# A minibinder against a DUF4232 domain-containing protein

The target was a DUF4232 domain-containing protein from Longispora.

Target sequence: MLVGAFYACSDPSSPKKTGAVKTTASTPDAVPSTASPSAPAPSGTPSPVPGQGAVTPCTDDEISVTVRTDRDPVPSAAFLRIFIKIKNTSARTCSRDLGADAQEAQIKQGEKRIWSSDDCNALHGTNVVSLAPNTDGQEFFTDWNTTSSSPSTCKEGRALVEQGSYQVFGRLGTKMSAPANFRVS

Starting binder: KLYTLDDLKKILKKLKKISNGEAELEQLSKDYMVVYGRVKASDGNYYYVYFIFKKKGDKWKLFREEVNKE

The predicted pose of the binder on its target:
Amino acid sequence: MLVGAFYACSDPSSPKKTGAVKTTASTPDAVPSTASPSAPAPSGTPSPVPGQGAVTPCTDDEISVTVRTDRDPVPSAAFLRIFIKIKNTSARTCSRDLGADAQEAQIKQGEKRIWSSDDCNALHGTNVVSLAPNTDGQEFFTDWNTTSSSPSTCKEGRALVEQGSYQVFGRLGTKMSAPANFRVS
Amino acid sequence: KLYTLDDLKKILKKLKKISNGEAELEQLSKDYMVVYGRVKASDGNYYYVYFIFKKKGDKWKLFREEVNKE
Repeated sequence: MLVGAFYACSDPSSPKKTGAVKTTASTPDAVPSTASPSAPAPSGTPSPVPGQGAVTPCTDDEISVTVRTDRDPVPSAAFLRIFIKIKNTSARTCSRDLGADAQEAQIKQGEKRIWSSDDCNALHGTNVVSLAPNTDGQEFFTDWNTTSSSPSTCKEGRALVEQGSYQVFGRLGTKMSAPANFRVS
Repeated sequence: KLYTLDDLKKILKKLKKISNGEAELEQLSKDYMVVYGRVKASDGNYYYVYFIFKKKGDKWKLFREEVNKE
């Protein structure tokens, strides 16, 4: 099943799901060797060349994560495409893991967890990329088949969700989007 | 028309032929089954094609067809 995987939508310069640095042994967001902003005591004239210099990880405040759906409502037993857009909203180049391990779509109804793209058949991997400042962002998608899920409930234990109103969230690492509302009909 | 599981497997086989093996038969829930595949259309784009079946007794009835551009 291809549901629960995220695919890059359109930008050939965008990061793709390719092997980069893994966590624990390999995450570049743990490379703070140049992370400290210098106190500029003597210098009033450093002119960094844009896009050059050491790349440190983007903070959550430097990243925008937004989510949208391809339609509203989605008929029961049909497929809903969920888009997650990731944008560096800062003025500096910074790095961020955009791989499958870092991304998640979550569907909730009130406080009730309904489905996650990390349940069952989830893709794994890291893809640490440098993000240029103030771009239009990069968009990824995953498809949802209107069934509930849990970490232990895959194909045989799923049920079609009831008609009604739901919310979807996008996650990149520790950053969560605002919800997007949609209906199942 | 009502389909047996063997009928669904035949549909899967046909879909595998036109999708270069990128097709699956999957049970969505107790009451729903899907046969789907990734197909290159004449416009050069790839599409996901879904045939969704609803359980009727011990057989299945075509419930919905969907096509979504990749």

All structures and outcomes here were computed by comparing predicted interfaces, and none was measured.

## The binder's fourth strand and a loop

The first variant was E66P. Binder Glu66, in the fourth strand, formed a salt bridge with target Arg71 and lay against target Ala78. The variant ranked worse than the starting design, and its position on the target was uncertain. Proline has no charge to offer arginine and lacks the backbone NH used in strand pairing, so either loss could have mattered.

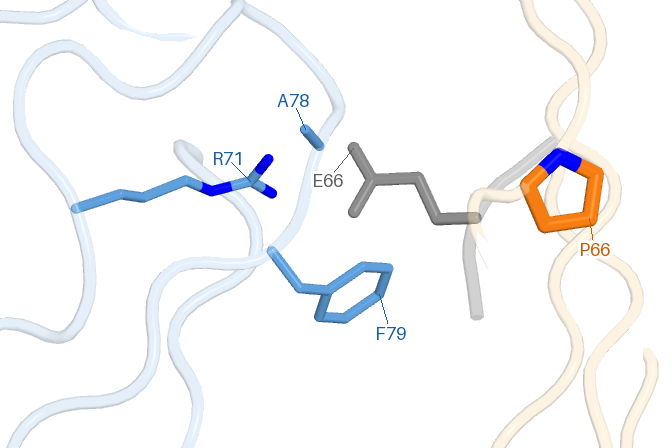
E66P is overlaid on the earlier pose near target Arg71, Ala78 and Phe79, with the old side chain gray, the new one orange and target residues blue. Dashes in these pictures mark polar contacts in a single prediction; the text goes by what most predictions agree on, which may be fewer bonds.

E22V changed a binder loop residue that had no consistent contact with the target. This variant was predicted to bind worse and could not be placed reliably. The contacts did not explain why.

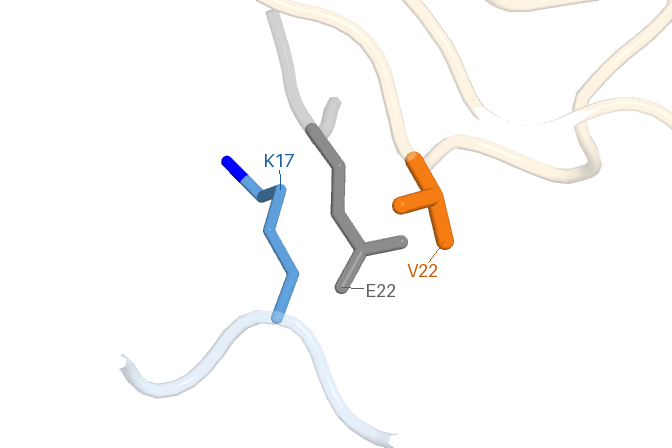
E22V is shown with target Lys17.

## The third strand and the tail

Y48W/Y50R changed two residues in the binder's third strand. Tyr48 only grazed target Tyr7 and Arg81, while Tyr50 rested on target Phe79. The modelled interface improved greatly, making this the best design so far.

Trp48 lay against target Leu2, Tyr7 and Phe141. Arg50 kept the Phe79 contact and formed a salt bridge with target Asp143, despite the nearby positive charge of target Arg81. The binder also shifted: its Arg38 met target Tyr7, and its Arg64 and Glu66 gained hydrogen bonds to the backbone of target Ala77 and Phe79, respectively. A broader aromatic ring and a new charge pair could both have helped, but their shares could not be separated.

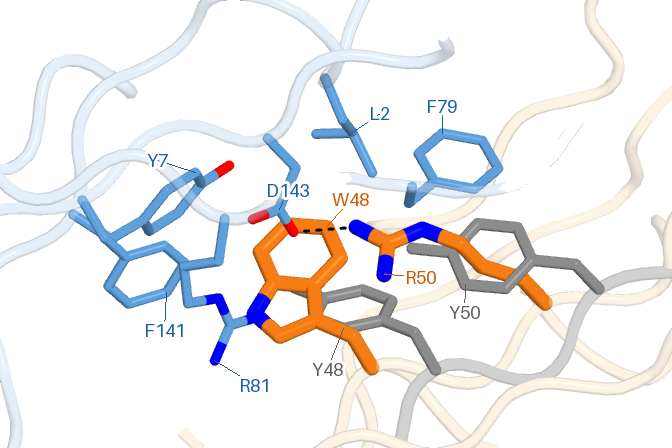
Y48W/Y50R is shown with target Leu2, Tyr7, Phe79, Arg81, Phe141 and Asp143.

W48Y/E70Q restored tyrosine in place of the tryptophan that touched target Leu2, Tyr7 and Phe141. It also neutralized the binder's terminal Glu70, another neighbor of Phe141. The pair ranked far worse, with no dependable binding geometry. The smaller ring may have covered the nonpolar patch less well, although the change at the tail could also have contributed.

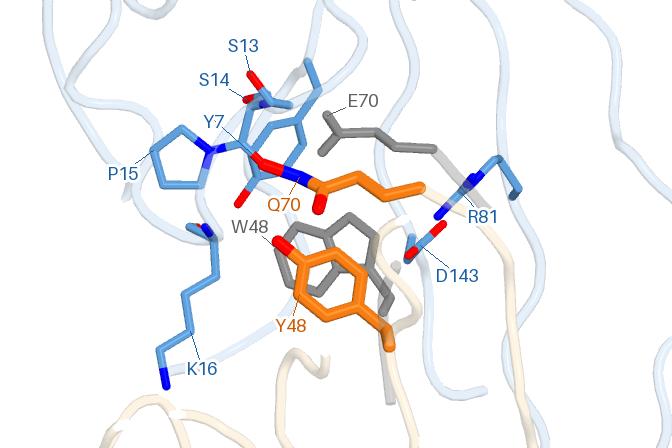
W48Y/E70Q is shown with target residues including Tyr7, Arg81 and Asp143.

## The surface around target Phe79 and Asn145

L28D put an acid in the binder's first strand, where Leu28 touched target Asn145. It was predicted to destabilize the complex severely, and no trustworthy arrangement emerged. Aspartate is shorter than leucine and costly to remove from water, so it probably suited this sheltered contact poorly.

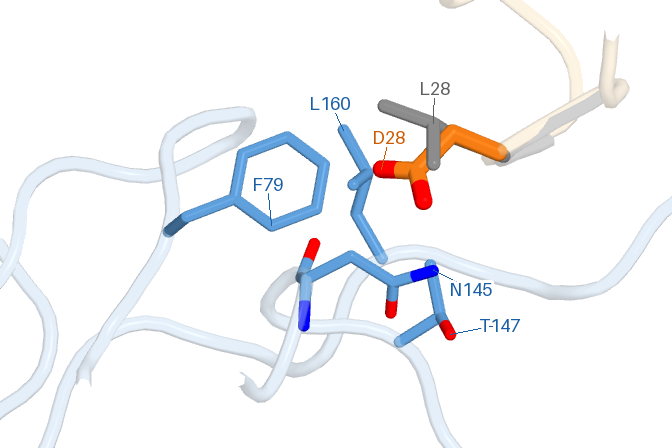
L28D is overlaid on the earlier pose beside target Phe79, Asn145, Thr147 and Leu160.

In the binder's second strand, V34S replaced a valine that sat against target Phe79. The modelled interface deteriorated sharply, leaving the binder's placement unresolved. Serine offers less nonpolar surface to an aromatic ring and is less inclined to form a strand, either of which might explain the result.

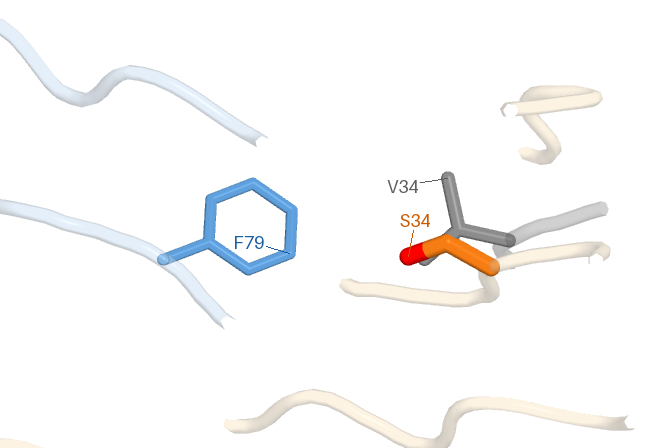
V34S is shown with target Phe79.

V34Q put a longer side chain at the same contact with target Phe79. It too ranked far worse and had no well-defined position. With both a small and a long polar residue faring badly, the site appeared to prefer valine's compact hydrocarbon.

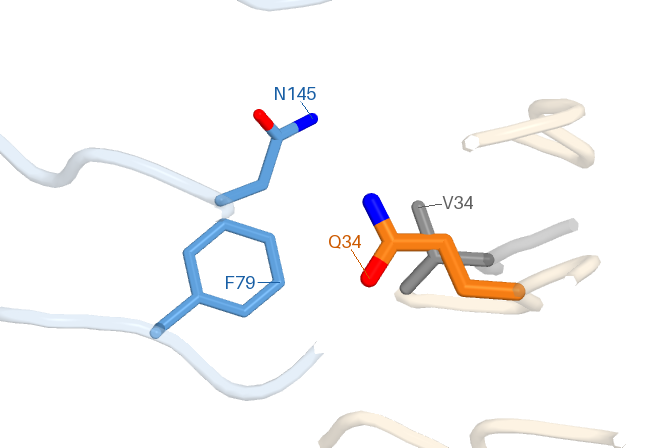
V34Q is shown with target Phe79 and Asn145.

## The target loop from Arg71 to Phe79

R64E reversed a charge in the binder's fourth strand. Arg64 had hydrogen-bonded to the backbone of target Ser76 and Ala77 and leaned on Ala78. Predicted binding was much worse, and the docking became uncertain. Arginine can donate hydrogen bonds to backbone carbonyl oxygens, whereas a glutamate side chain cannot, which likely removed an anchor on this loop.

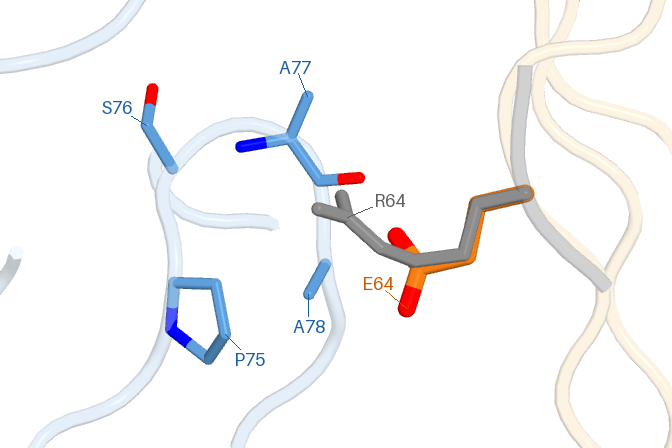
R64E is overlaid on the earlier pose beside target Pro75, Ser76, Ala77 and Ala78.

E66P/E70Q combined two replacements already tried in other settings. Binder Glu66 now held target Arg71 by a salt bridge, touched Ala78 and hydrogen-bonded to the Phe79 backbone, while binder Glu70 touched target Phe141. The variant ranked far below the best design so far and gave no reliable complex. Proline had been unfavorable alone and was a plausible cause, but the pair did not isolate it.

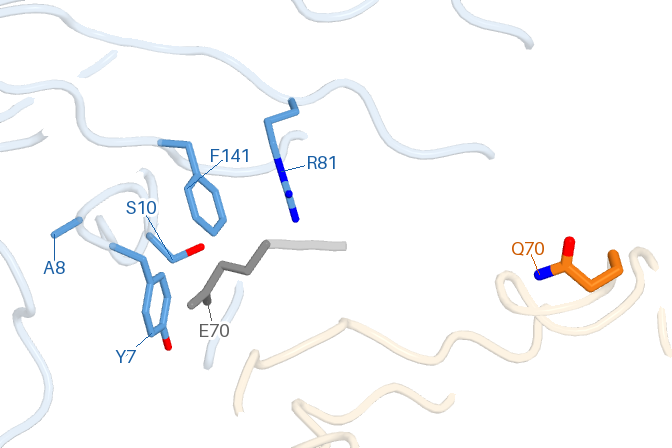
The E70Q replacement is shown with target residues including Tyr7, Arg81 and Phe141.

## The target's N-terminus and the binder's tail

Y36W enlarged an aromatic residue in the binder's second strand. Tyr36 lay against target Leu2 and Val3 and hydrogen-bonded to the Val3 backbone. The replacement was predicted to stabilize the complex and was carried forward alongside Y48W/Y50R. Trp36 contacted target Met1 instead, and the hydrogen bond was gone. Its larger ring may have suited this run of nonpolar residues, though the contacts alone did not clearly account for the gain.

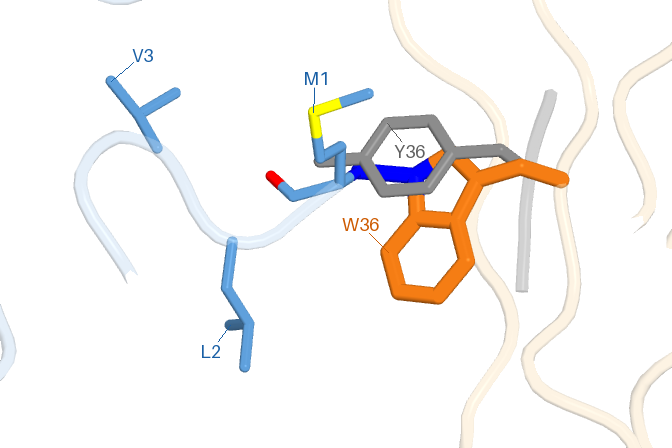
Y36W is shown with target Met1, Leu2 and Val3.

E70Q was then tried alone, removing the side-chain charge from the binder residue that touched target Phe141. It ranked worse than the new best design. Gln70 kept that contact, but binder Arg64 lost its hydrogen bonds to the backbone of target Ser76 and Ala77. The effect may therefore have been indirect, through the way the fourth strand sat. This replacement could also have contributed to the two earlier results that included it.

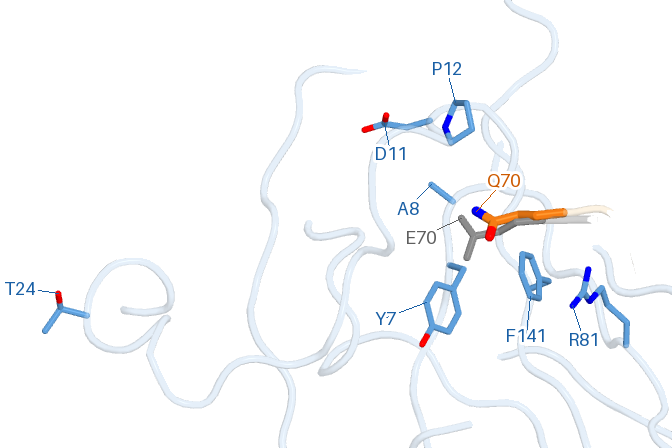
E70Q is shown with target residues including Tyr7, Arg81 and Phe141.

## The target's Pro75 to Phe79 segment

R64V substituted a short nonpolar side chain for the binder arginine that touched target Pro75 and Ala78 and hydrogen-bonded to the backbone of Ser76 and Ala77. The modelled interface deteriorated greatly, and the binder could not be located with confidence. Valine suits strands but, like glutamate, has no side-chain hydrogen bond donor. Both results suggested a need for arginine's reach and donor groups.

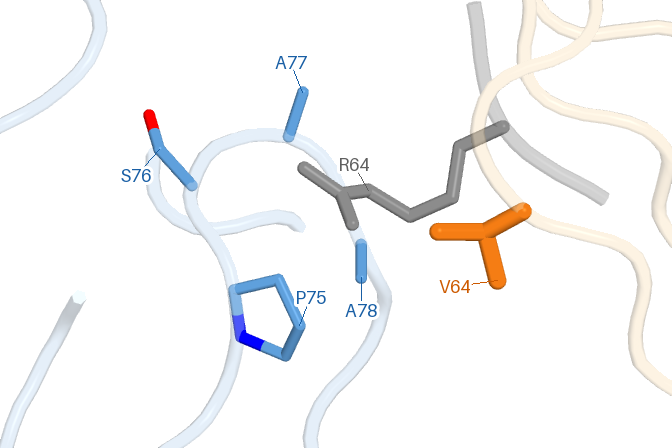
R64V is shown with target Pro75, Ser76, Ala77 and Ala78.

L28Q placed a neutral amide where binder Leu28 now touched both target Phe79 and Asn145. This variant was predicted to bind far worse, and its orientation was doubtful. Since aspartate had also fared badly, charge alone seemed an insufficient explanation. Losing leucine's nonpolar bulk fitted both cases.

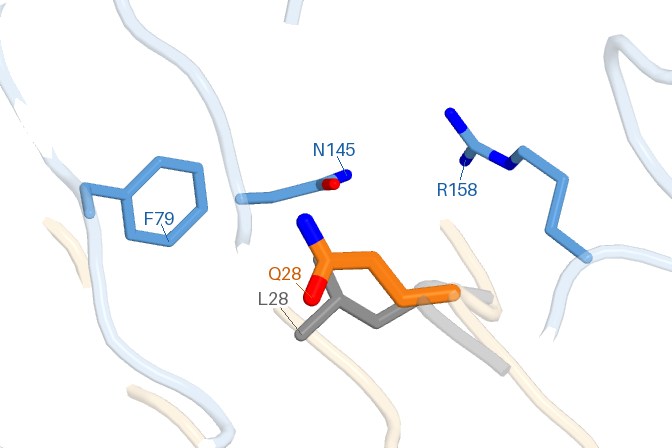
L28Q is overlaid on the earlier pose beside target Phe79, Asn145 and Arg158.

V34I added a single carbon to the binder side chain facing target Phe79. The variant ranked far worse. Ile34 still touched the ring, but the binder shifted and its Arg64 lost the hydrogen bond to the backbone of target Ala77. Together with the serine and glutamine results, this suggested a snug site that needed both nonpolar character and valine's size.

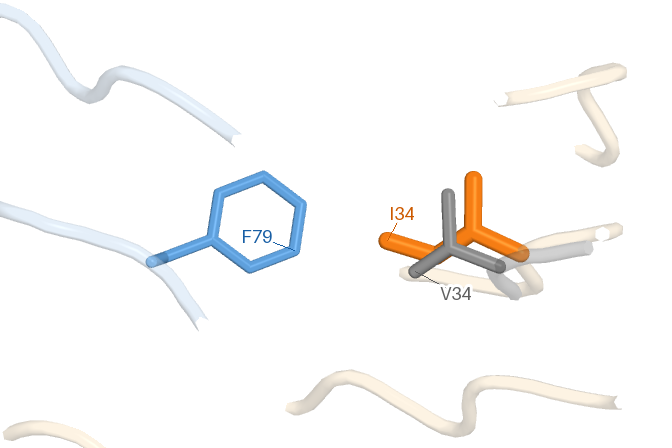
V34I is shown with target Phe79.

## The rim of the interface

S29Y introduced a large ring into the binder's first strand, where Ser29 only brushed target Arg158, Ala159 and Leu160. It was predicted to destabilize the complex greatly. The binder adopted a different pose, with Tyr29 against target Ala100, Gln103, Leu123 and Phe140. The ring probably did not fit in the original arrangement, and its new contacts apparently did not compensate.

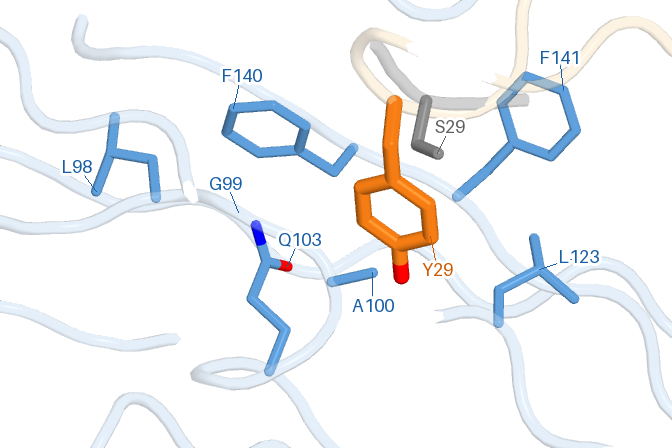
S29Y is shown in an overlay of the two binders, with target residues including Ala100, Gln103, Leu123 and Phe140.

N68Q lengthened an amide side chain in the binder's fourth strand, where Asn68 made only slight contact with target Asp70 and Arg81. The variant ranked better and was kept. The pose shifted, with Gln68 hydrogen-bonding to target Asp70 and lying against target Arg81. The extra methylene probably brought the amide within reach of its partner.

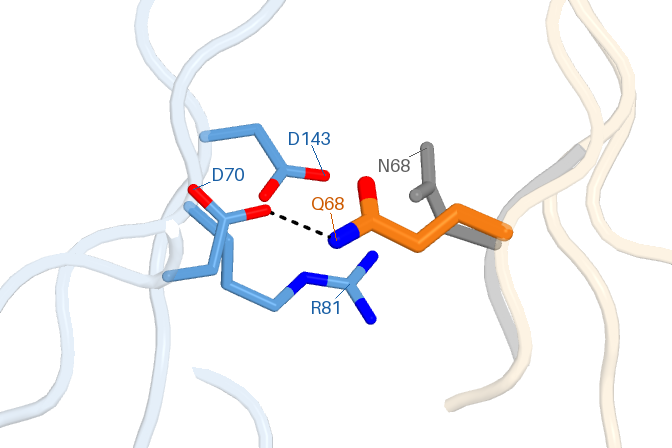
N68Q is shown with target Asp70, Arg81 and Asp143.

## What this target wants from a binder

The best design overall carried Y36W/Y48W/Y50R/N68Q. It ranked far better than the starting design, and its interface was predicted with confidence.

Final binder: KLYTLDDLKKILKKLKKISNGEAELEQLSKDYMVVWGRVKASDGNYYWVRFIFKKKGDKWKLFREEVQKE

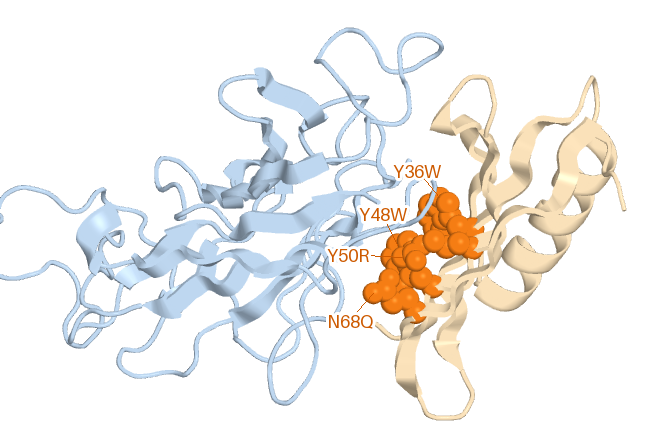
The final complex is shown with the target pale blue, the binder pale orange and the side chains that differ from the start as orange spheres.

The predictions favored close-fitting nonpolar residues around target Phe79 and Asn145, with valine at binder position 34 and leucine at 28. They also favored broad aromatic rings toward the target's N-terminal segment: in the final model, binder Trp36 met target Leu2, and binder Trp48 met target Tyr7 and Phe141. Trp48 was favored together with binder Arg50, which touched target Phe79 and paired with Asp143.

Along the binder's fourth strand, the predictions favored long polar side chains matched to specific partners. These were Arg64 for the backbone of target Ser76 and Ala77, Glu66 for target Arg71 and the Phe79 backbone, and Gln68 for target Asp70. Glutamate was also preferred to glutamine at binder position 70. Binder Tyr32 and Phe63 against target Ala77, Ile52 against target Phe79, and Lys69 bonded through its backbone to target Arg81 added to the interface but were never varied.

The predictions argued against polar residues at binder positions 28 and 34, extra bulk at 29 or 34, loss of the hydrogen bond donor at 64, proline at 66 and, for reasons that remained unclear, valine at 22.